Reshaping a nanobody against a Pseudomonas DUF4375 protein

The surface that this nanobody covers is built mostly from helices and their adjoining loops. It offers a row of glutamates beside a patch of leucines, with aromatic side chains on either flank. It belongs to a DUF4375 domain-containing protein from Pseudomonas, and the sequence used may be only one domain of that protein. Every structure and every verdict on binding here comes from computation, and none from measurement.

The target sequence is MQQSPYVIHREILLNGMYGTAYLLQELVLYQLDPGRYTFDIDEHRGGFDSVHLQIYQDMKQWYWDNGPSSAGFKDVAEALQDRYTRQAQENLEELYLLRAMQPSDFPAEPGEIPADSHRHAVERAELLHREYVGKGFIDECTLPAAHPF

The starting nanobody is QVQLQESGGGLVQAGGSLRLSCAASGRTFRNSGMGWFRQAPGKEREFVAAINWLLDRTYDADSVKGRFAISRDNAKNTVYLQMNSLKPEDTAVYYCAAGFGALSFRLGYDADYWGQGTQVTVSS

Structure prediction before any mutation:
Amino acid sequence: MQQSPYVIHREILLNGMYGTAYLLQELVLYQLDPGRYTFDIDEHRGGFDSVHLQIYQDMKQWYWDNGPSSAGFKDVAEALQDRYTRQAQENLEELYLLRAMQPSDFPAEPGEIPADSHRHAVERAELLHREYVGKGFIDECTLPAAHPF
Amino acid sequence: QVQLQESGGGLVQAGGSLRLSCAASGRTFRNSGMGWFRQAPGKEREFVAAINWLLDRTYDADSVKGRFAISRDNAKNTVYLQMNSLKPEDTAVYYCAAGFGALSFRLGYDADYWGQGTQVTVSS
Repeated sequence: MQQSPYVIHREILLNGMYGTAYLLQELVLYQLDPGRYTFDIDEHRGGFDSVHLQIYQDMKQWYWDNGPSSAGFKDVAEALQDRYTRQAQENLEELYLLRAMQPSDFPAEPGEIPADSHRHAVERAELLHREYVGKGFIDECTLPAAHPF
Repeated sequence: QVQLQESGGGLVQAGGSLRLSCAASGRTFRNSGMGWFRQAPGKEREFVAAINWLLDRTYDADSVKGRFAISRDNAKNTVYLQMNSLKPEDTAVYYCAAGFGALSFRLGYDADYWGQGTQVTVSS
């Protein structure tokens, strides 16, 4: 009478906020839609400890046996999809706001160069956008100046 | 160069409160995202809370929701973590982190700057 790992490990899958939990969450998204989401266990240095490796193996085996009807899977997958999509959308919103402002208008302390700080903020938001597109959290888009997406 | 200095840690009994401070120096963080992470012995560092100035949003982990509150004093270039109703499982080293761009609960993997950490110990 074994329970679904999506039931047993629901707390980690929904609420874990650490490296190996993020890997398991990305596995859930990949299981939901392998055509959209990517999963690469080798992307994280250090990989899984023995506990999280066992959770990973259990999720793979259970999903192979039971598919998307696995108990607890739909609720977990939908919550994670919403969370990661919203996170990617929020970064894109920030990127749009940053691109719409004049670099000299970027708020800065006395003695700082506002345009330098602005450039770093834009570069970071652009890097994150590319990462989120590559992981499937948001679609690739053309980023026109001053336009909402 | 940015430096982050945490303070306010210490020993407290369960049910008590602490306020952590993170003072930023060098490059301003008034216009950056800042957050708090924690690491208990034998566990990975985990997200606690973050604040994004541009989106005017705060985020907190479910494990601390309703008990911890992040806030910011732009005049002092300082971020605070008010920790109420503390539990023994909140025992950890607490780290301040900062990054450009949008903050997410995953900031800890891509944060540009980290403080040295401050120990919080909650006794039962």

Residues are numbered sequentially along each chain, not by an antibody scheme. Each round makes one or more replacements in the parent, the best design so far, and compares the variant with it.

Round one changes the binder's Asn52, in the CDR2 loop, to Asp and Ala102, in CDR3, to Asp. Both hydrogen-bond to target Glu94, the alanine through its backbone. The variant scores far below the parent and is dropped. No reliable binding pose emerges. Negative charges placed beside a glutamate probably repel it, although the blame cannot be divided between the replacements.

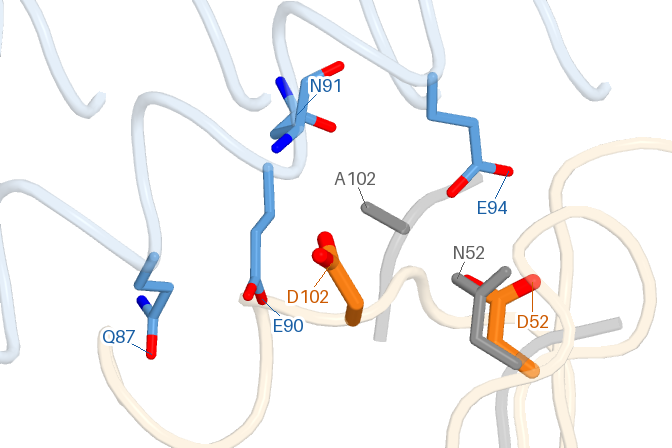
Asn52 to Asp and Ala102 to Asp, laid onto the parent's pose near target Glu90, Asn91 and Glu94, with old side chains gray, new ones orange and target residues blue. Only one of the repeated predictions is pictured each time, with dashes for its possible hydrogen bonds; the text goes by what most predictions agree on, which may be fewer bonds.

Round two changes Phe29 to Ser in CDR1, along with Phe100 to Tyr, Leu103 to Met and Leu107 to Arg in CDR3. Phe100 lies against target Arg124 and Leu103 grazes target Glu94, while the others make no lasting contact. This combination ranks better and becomes the parent.

The nanobody shifts, and its Arg107 forms a salt bridge with target Glu26, rests on Tyr22 and hydrogen-bonds to Tyr84. Met103 settles against target Gln87, Glu90, Asn91 and Tyr132, Tyr100 moves to His120 and Ala121, and Ser29 only brushes Glu109. A matched charge and fuller packing plausibly outweigh the hydrogen bonds that CDR1 loses, but no single replacement can take the credit.

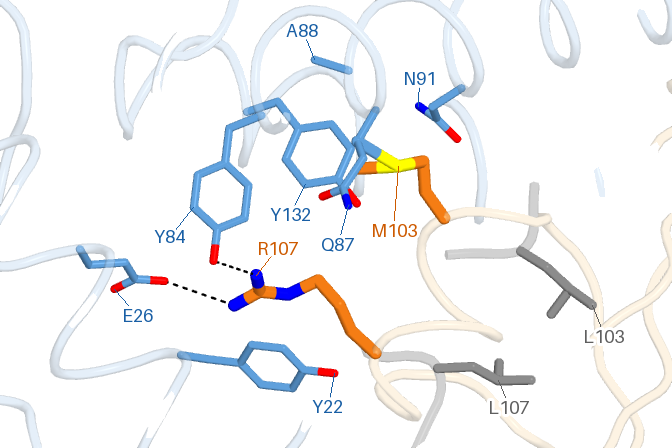
Leu107 to Arg and Leu103 to Met, with target Tyr22, Glu26, Tyr84, Gln87, Asn91 and Tyr132.

Round three tests Met103 to Lys alone, at the site lined by target Gln87, Glu90, Asn91 and Tyr132. The replacement is expected to hurt greatly, so methionine stays. The lysine ends up near the like charge of target Arg124, the pose moves, and the binder's framework Glu44 loses its hydrogen bonds to target Gly19 and Thr20. Lysine resembles methionine in length, so its charge is the likely problem.

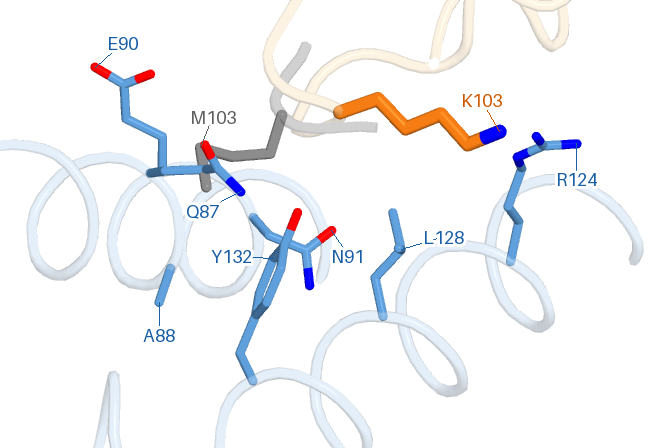
Met103 to Lys, with target Gln87, Glu90, Asn91, Arg124 and Tyr132.

Round four changes Arg30 to Ile in CDR1 and Arg57 to Phe in CDR2. Arg30 forms a salt bridge with target Glu109, and Arg57 does so with Glu90 and Glu93. By the score, the variant is far inferior and is discarded. Ile30 finds no stable partner, and Phe57 hardly reaches Glu90. Hydrophobic side chains cannot pair with these acids, which probably explains the decline, though either loss might dominate.

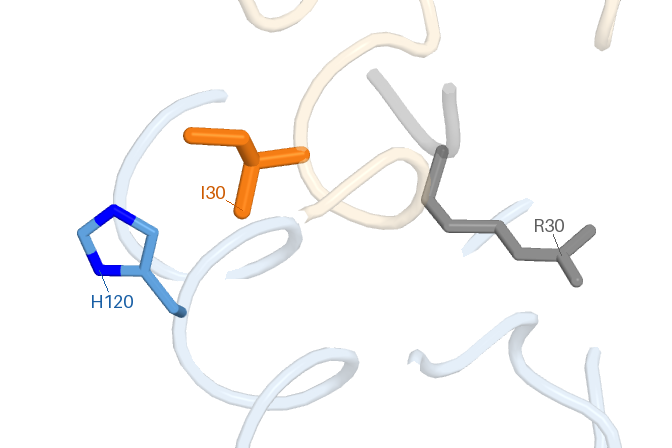
Arg30 to Ile near target His120, with the parent laid onto the variant's pose.

Round five combines Met103 to Val with Arg106 to Tyr in CDR3. Met103 occupies the site already described, while Arg106 lies on target Gln87 and pairs with Glu90. The variant ranks worse, and the parent stands. Val103 keeps target Gln87 and Glu90 but no longer reaches Asn91 or Tyr132. Tyr106 gives up the salt bridge and makes a backbone hydrogen bond to target Tyr22. The shorter reach of valine may matter, but its effect is not isolated.

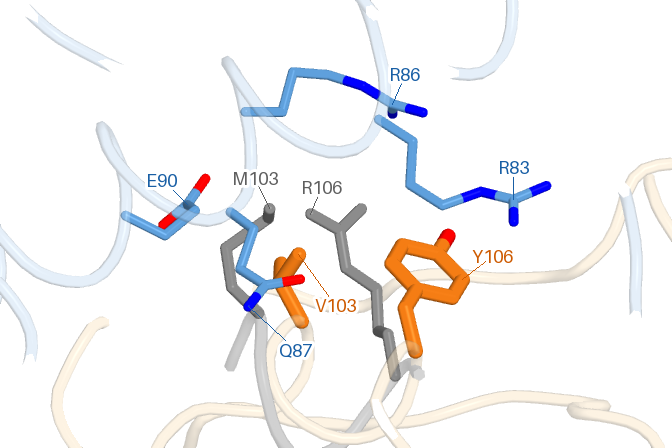
Arg106 to Tyr and Met103 to Val, with target Arg83, Arg86, Gln87 and Glu90 and the parent laid onto the variant's pose.

Round six changes Arg30, the partner of target Glu109, to Tyr, and Met103, in its site beside target Gln87 and Asn91, also to Tyr. The variant scores about level with the parent, which is retained. Tyr30 rests on target Phe106 and Ala121, whereas Tyr103 only skims Gln87. A gain at one site may offset a loss at the other. The salt bridge from Arg30 appears dispensable here, which casts more suspicion on the loss of Arg57 in round four.

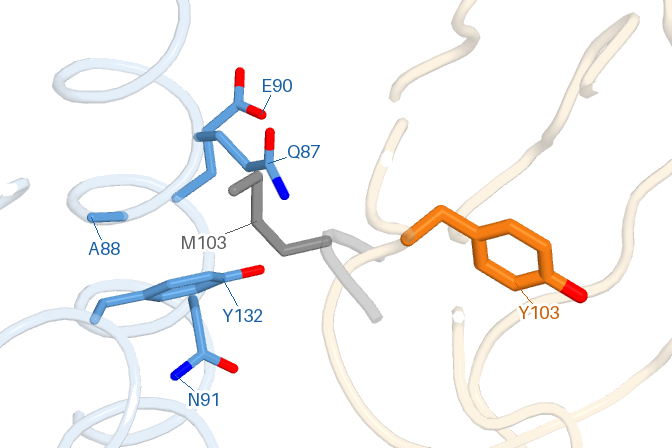
Met103 to Tyr, with target Gln87, Ala88, Glu90, Asn91 and Tyr132.

Round seven pairs Gly26 to Glu in CDR1 with Arg106 to Tyr. Gly26 is marginally in contact with target Glu109, and Arg106 touches Gln87 and Glu90. The ranking is essentially unchanged, and neither replacement is kept. The binder's Glu26 remains peripheral, while Tyr106 lies on target Gln87 and bonds through its backbone to Tyr22. Tyrosine thus seems tolerable at this position, pointing toward Val103 as the liability in round five.

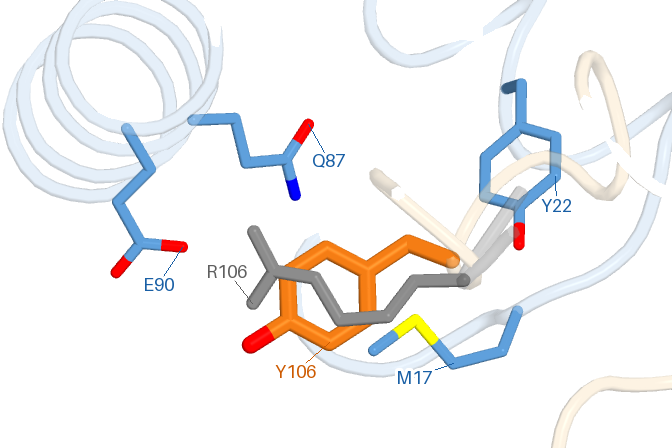
Arg106 to Tyr, with target Met17, Tyr22, Gln87 and Glu90.

Round eight makes the single replacement Arg106 to Leu, again removing the side chain that lies on target Gln87 and pairs with Glu90. It is expected to help, and the variant becomes the parent. Leu106 keeps the Gln87 contact and adds the backbone hydrogen bond to target Tyr22, while the binder's Arg57 now packs against Glu90. That acid already has Arg57 as a partner, so a further arginine may add little. The tyrosine variants made the same backbone bond without improving, so leucine's smaller shape may also count.

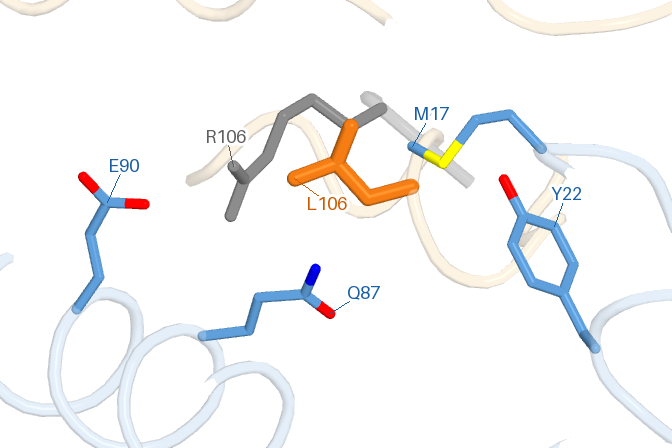
Arg106 to Leu, with target Met17, Tyr22, Gln87 and Glu90.

Round nine changes Thr28 to Ser, Leu55 to Val, Leu106 to Tyr and Arg107 to Lys. Thr28 in CDR1 has no regular partner, and Leu55 in CDR2 spans target Glu90, Glu93 and Glu94. Leu106 touches target Tyr22 and Gln87, while Arg107 pairs with Glu26 and lies against Tyr132 and Phe137, close to Lys135. The variant scores below the parent and is set aside.

Ser28 stays clear of the target, and Tyr106 preserves leucine's contacts. Val55 retains only Glu94, and the binder's Tyr59 loses its hydrogen bond to Glu90. Lys107 keeps the salt bridge but exchanges target Tyr132 and Phe137 for Tyr22. Thinner packing is a plausible cause, since valine is shorter than leucine and lysine lacks arginine's flat end.

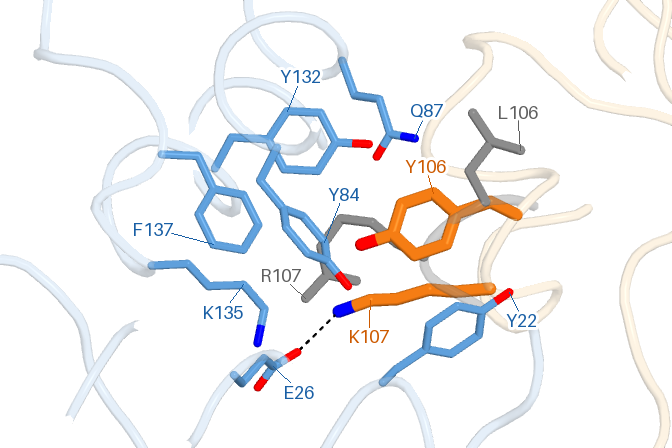
Arg107 to Lys and Leu106 to Tyr, with target Tyr22, Glu26, Gln87, Tyr132, Lys135 and Phe137.

Round ten changes Leu54 to Ile in CDR2 and Ser104 to Gly in CDR3. Leu54 sits against target Glu94 and Leu98, and Ser104 against Leu128. The pair ranks far worse and is not carried forward. Ile54 touches target Glu94 and Leu97, while Gly104 loses its contact. Glycine may loosen the loop as well as removing a side chain, but this round cannot separate the replacements.

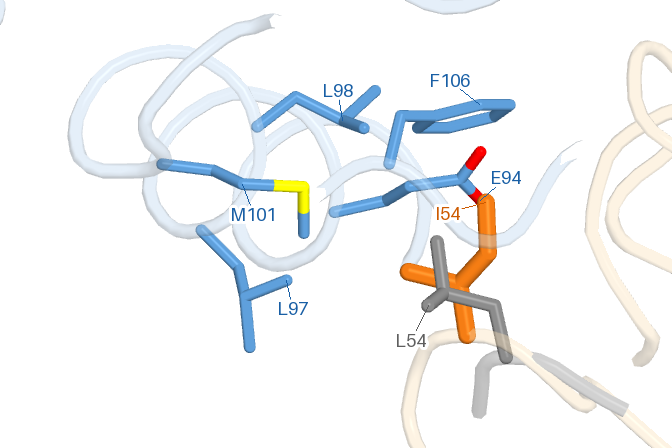
Leu54 to Ile, with target Glu94, Leu97, Leu98, Met101 and Phe106.

Round eleven repeats Leu54 to Ile, beside target Glu94 and Leu98, now with Gly99 to Ala at a CDR3 position that has no steady contact. This variant is superior by the score and takes over as parent. Ile54 covers target Glu94, Leu97 and Leu98 together, a good match for a branched hydrophobic side chain. Ala99 remains away from the target but might stiffen the loop. Either could supply the gain, and Gly104 now looks the likelier culprit in round ten.

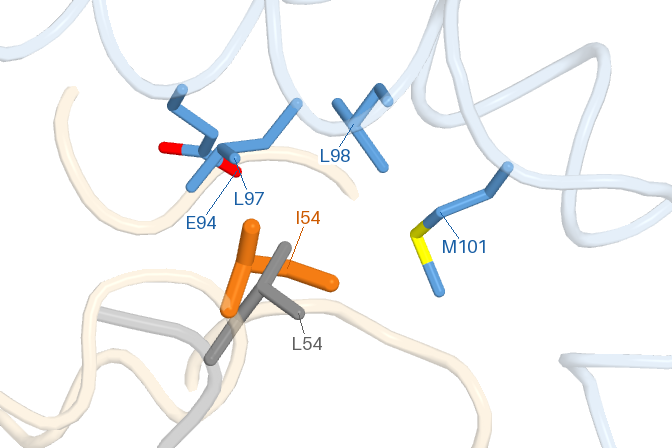
Leu54 to Ile, with target Glu94, Leu97, Leu98 and Met101.

Round twelve tries Ile54 to Trp on the patch formed by target Glu94, Leu97 and Leu98. The variant falls far below the parent in score, and isoleucine remains. The tryptophan lies instead on target Phe106 and Pro107. The binder's Ser32 loses a hydrogen bond to Glu94, and its Leu55 leaves Glu90 and Glu93. The ring is probably too bulky for the patch and disturbs its neighbors.

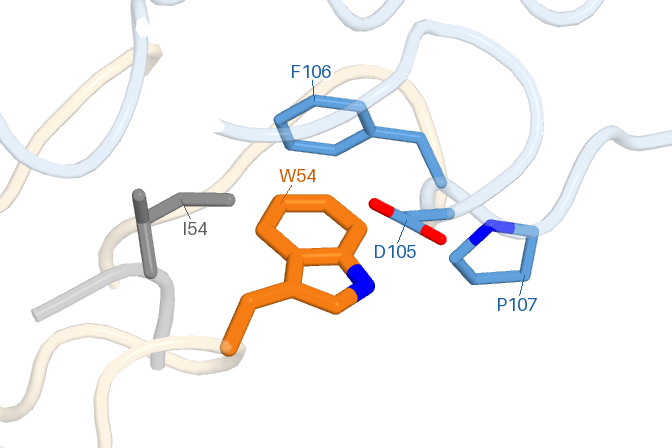
Ile54 to Trp, with target Asp105, Phe106 and Pro107 and the parent laid onto the variant's pose.

Round thirteen joins Asn52 to Asp with Leu55 to Val. Asn52 hydrogen-bonds to target Glu94, and Leu55 lies across Glu90, Glu93 and Glu94. Together the replacements are expected to hurt severely and are rejected. As in round one, no dependable pose is found. Asp52 is common to both variants, suggesting repulsion from Glu94, although it is never tested alone.

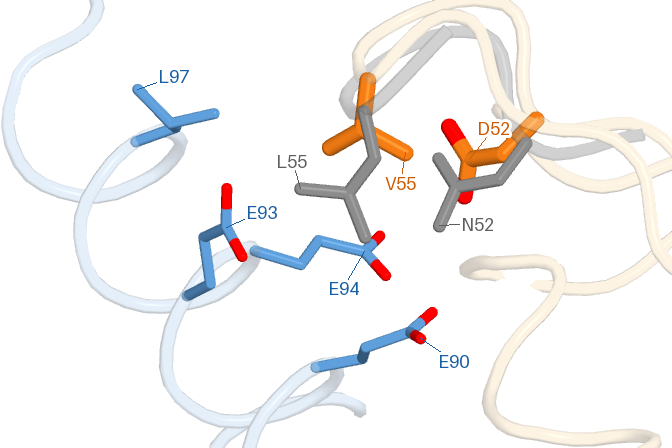
Leu55 to Val and Asn52 to Asp, laid onto the parent's pose beside target Glu90, Glu93, Glu94 and Leu97.

Round fourteen changes Phe105 to Tyr in CDR3, where the phenylalanine only grazes target Tyr22. The variant ranks far worse, leaving the parent in place. Tyr105 hydrogen-bonds to target Arg86, but the pose shifts and the binder's Glu44 loses its bonds to the backbone of Gly19 and Thr20. Satisfying the new hydroxyl may pull the nanobody out of position, though phenylalanine's slight contact does little to explain so large an effect.

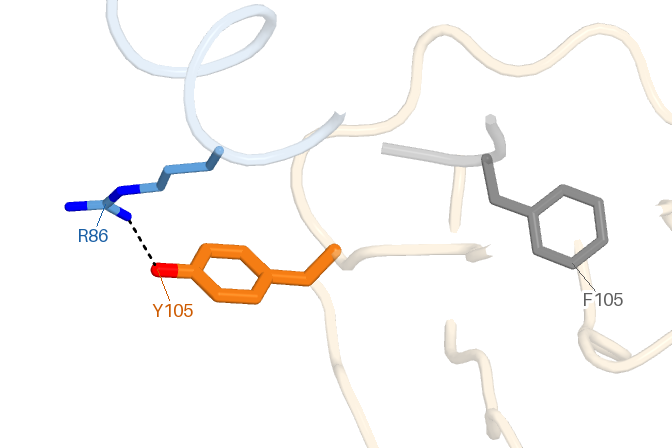
Phe105 to Tyr, with target Arg86 and the parent laid onto the variant's pose.

Round fifteen changes Leu55, which spans target Glu90, Glu93 and Glu94, to Pro. The result is inferior by the score, so leucine is kept. Pro55 touches target Glu94 and Leu97, and the binder's Ser32 and Ile54 both lose Glu94. Like valine, proline seems too short to cover the glutamate row, and its ring may also distort CDR2.

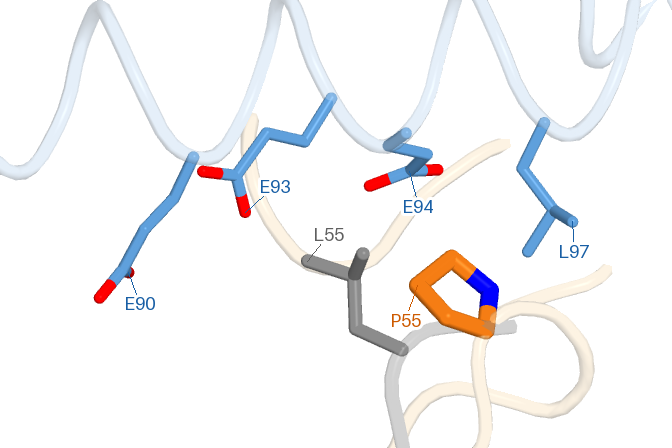
Leu55 to Pro, with target Glu90, Glu93, Glu94 and Leu97.

Round sixteen combines Met103 to Gly with Phe105 to Tyr. Met103 rests on target Gln87, Glu90 and Asn91, and Phe105 lightly touches Tyr22. The variant scores far below the parent and is dropped. Both new residues make only faint contacts, the pose shifts, and the binder's Glu44 again loses its bond to target Gly19. Tyr105 alone already causes a large decline, so the cost of glycine is uncertain.

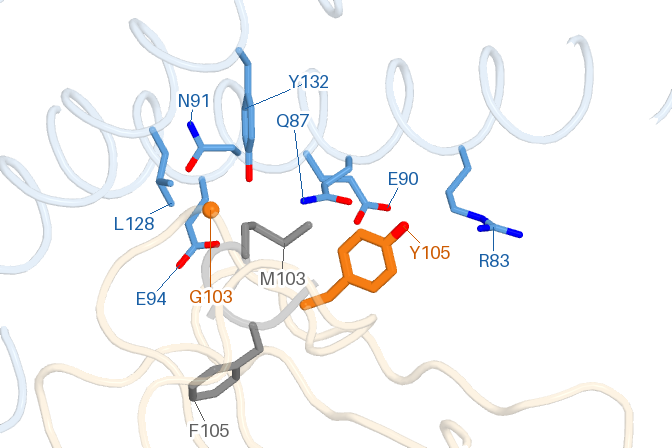
Met103 to Gly and Phe105 to Tyr, with target Gln87, Glu90, Asn91, Glu94 and Tyr132.

The best design overall is that of round eleven, which ranks far better than the start and has a confidently predicted interface. It carries Phe29 to Ser, Leu54 to Ile, Gly99 to Ala, Phe100 to Tyr, Leu103 to Met, Arg106 to Leu and Leu107 to Arg.

Its sequence is QVQLQESGGGLVQAGGSLRLSCAASGRTSRNSGMGWFRQAPGKEREFVAAINWILDRTYDADSVKGRFAISRDNAKNTVYLQMNSLKPEDTAVYYCAAAYGAMSFLRGYDADYWGQGTQVTVSS

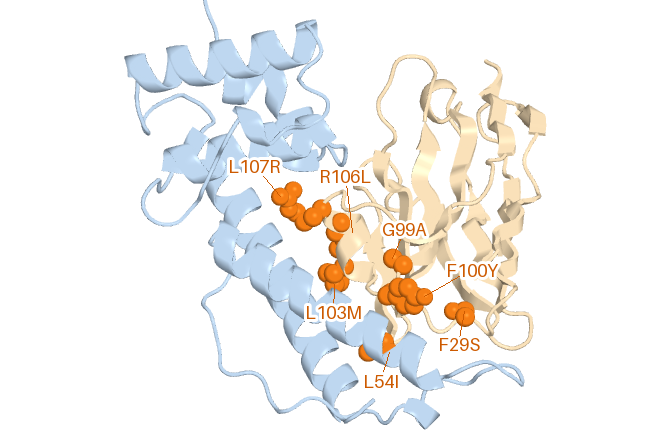
The whole final complex, with the target pale blue, the binder pale orange and side chains that differ from the start as orange spheres.

Against the target's Glu90, Glu93 and Glu94, the predictions favor a binder with neutral hydrogen-bonding groups at Ser32, Asn52 and Tyr59, a positive charge at Arg57 and the reach of Leu55. Target Leu97 and Leu98 suit a medium-sized hydrophobic residue such as Ile54. In CDR3, the favored arrangement places uncharged Met103 by target Gln87 and Asn91, Leu106 by Gln87, Arg107 between Glu26 and nearby aromatic rings, and Tyr100 on His120. Framework Glu44 and Phe47 hold the target's Met17 to Thr20 stretch.

The predictions argue most directly against tryptophan at binder position 54, proline at 55, lysine at 103 and tyrosine at 105. With less certainty, because these replacements come with others, they also discourage acids facing target Glu94, removal of Arg57, and shorter side chains at binder positions 103 and 104.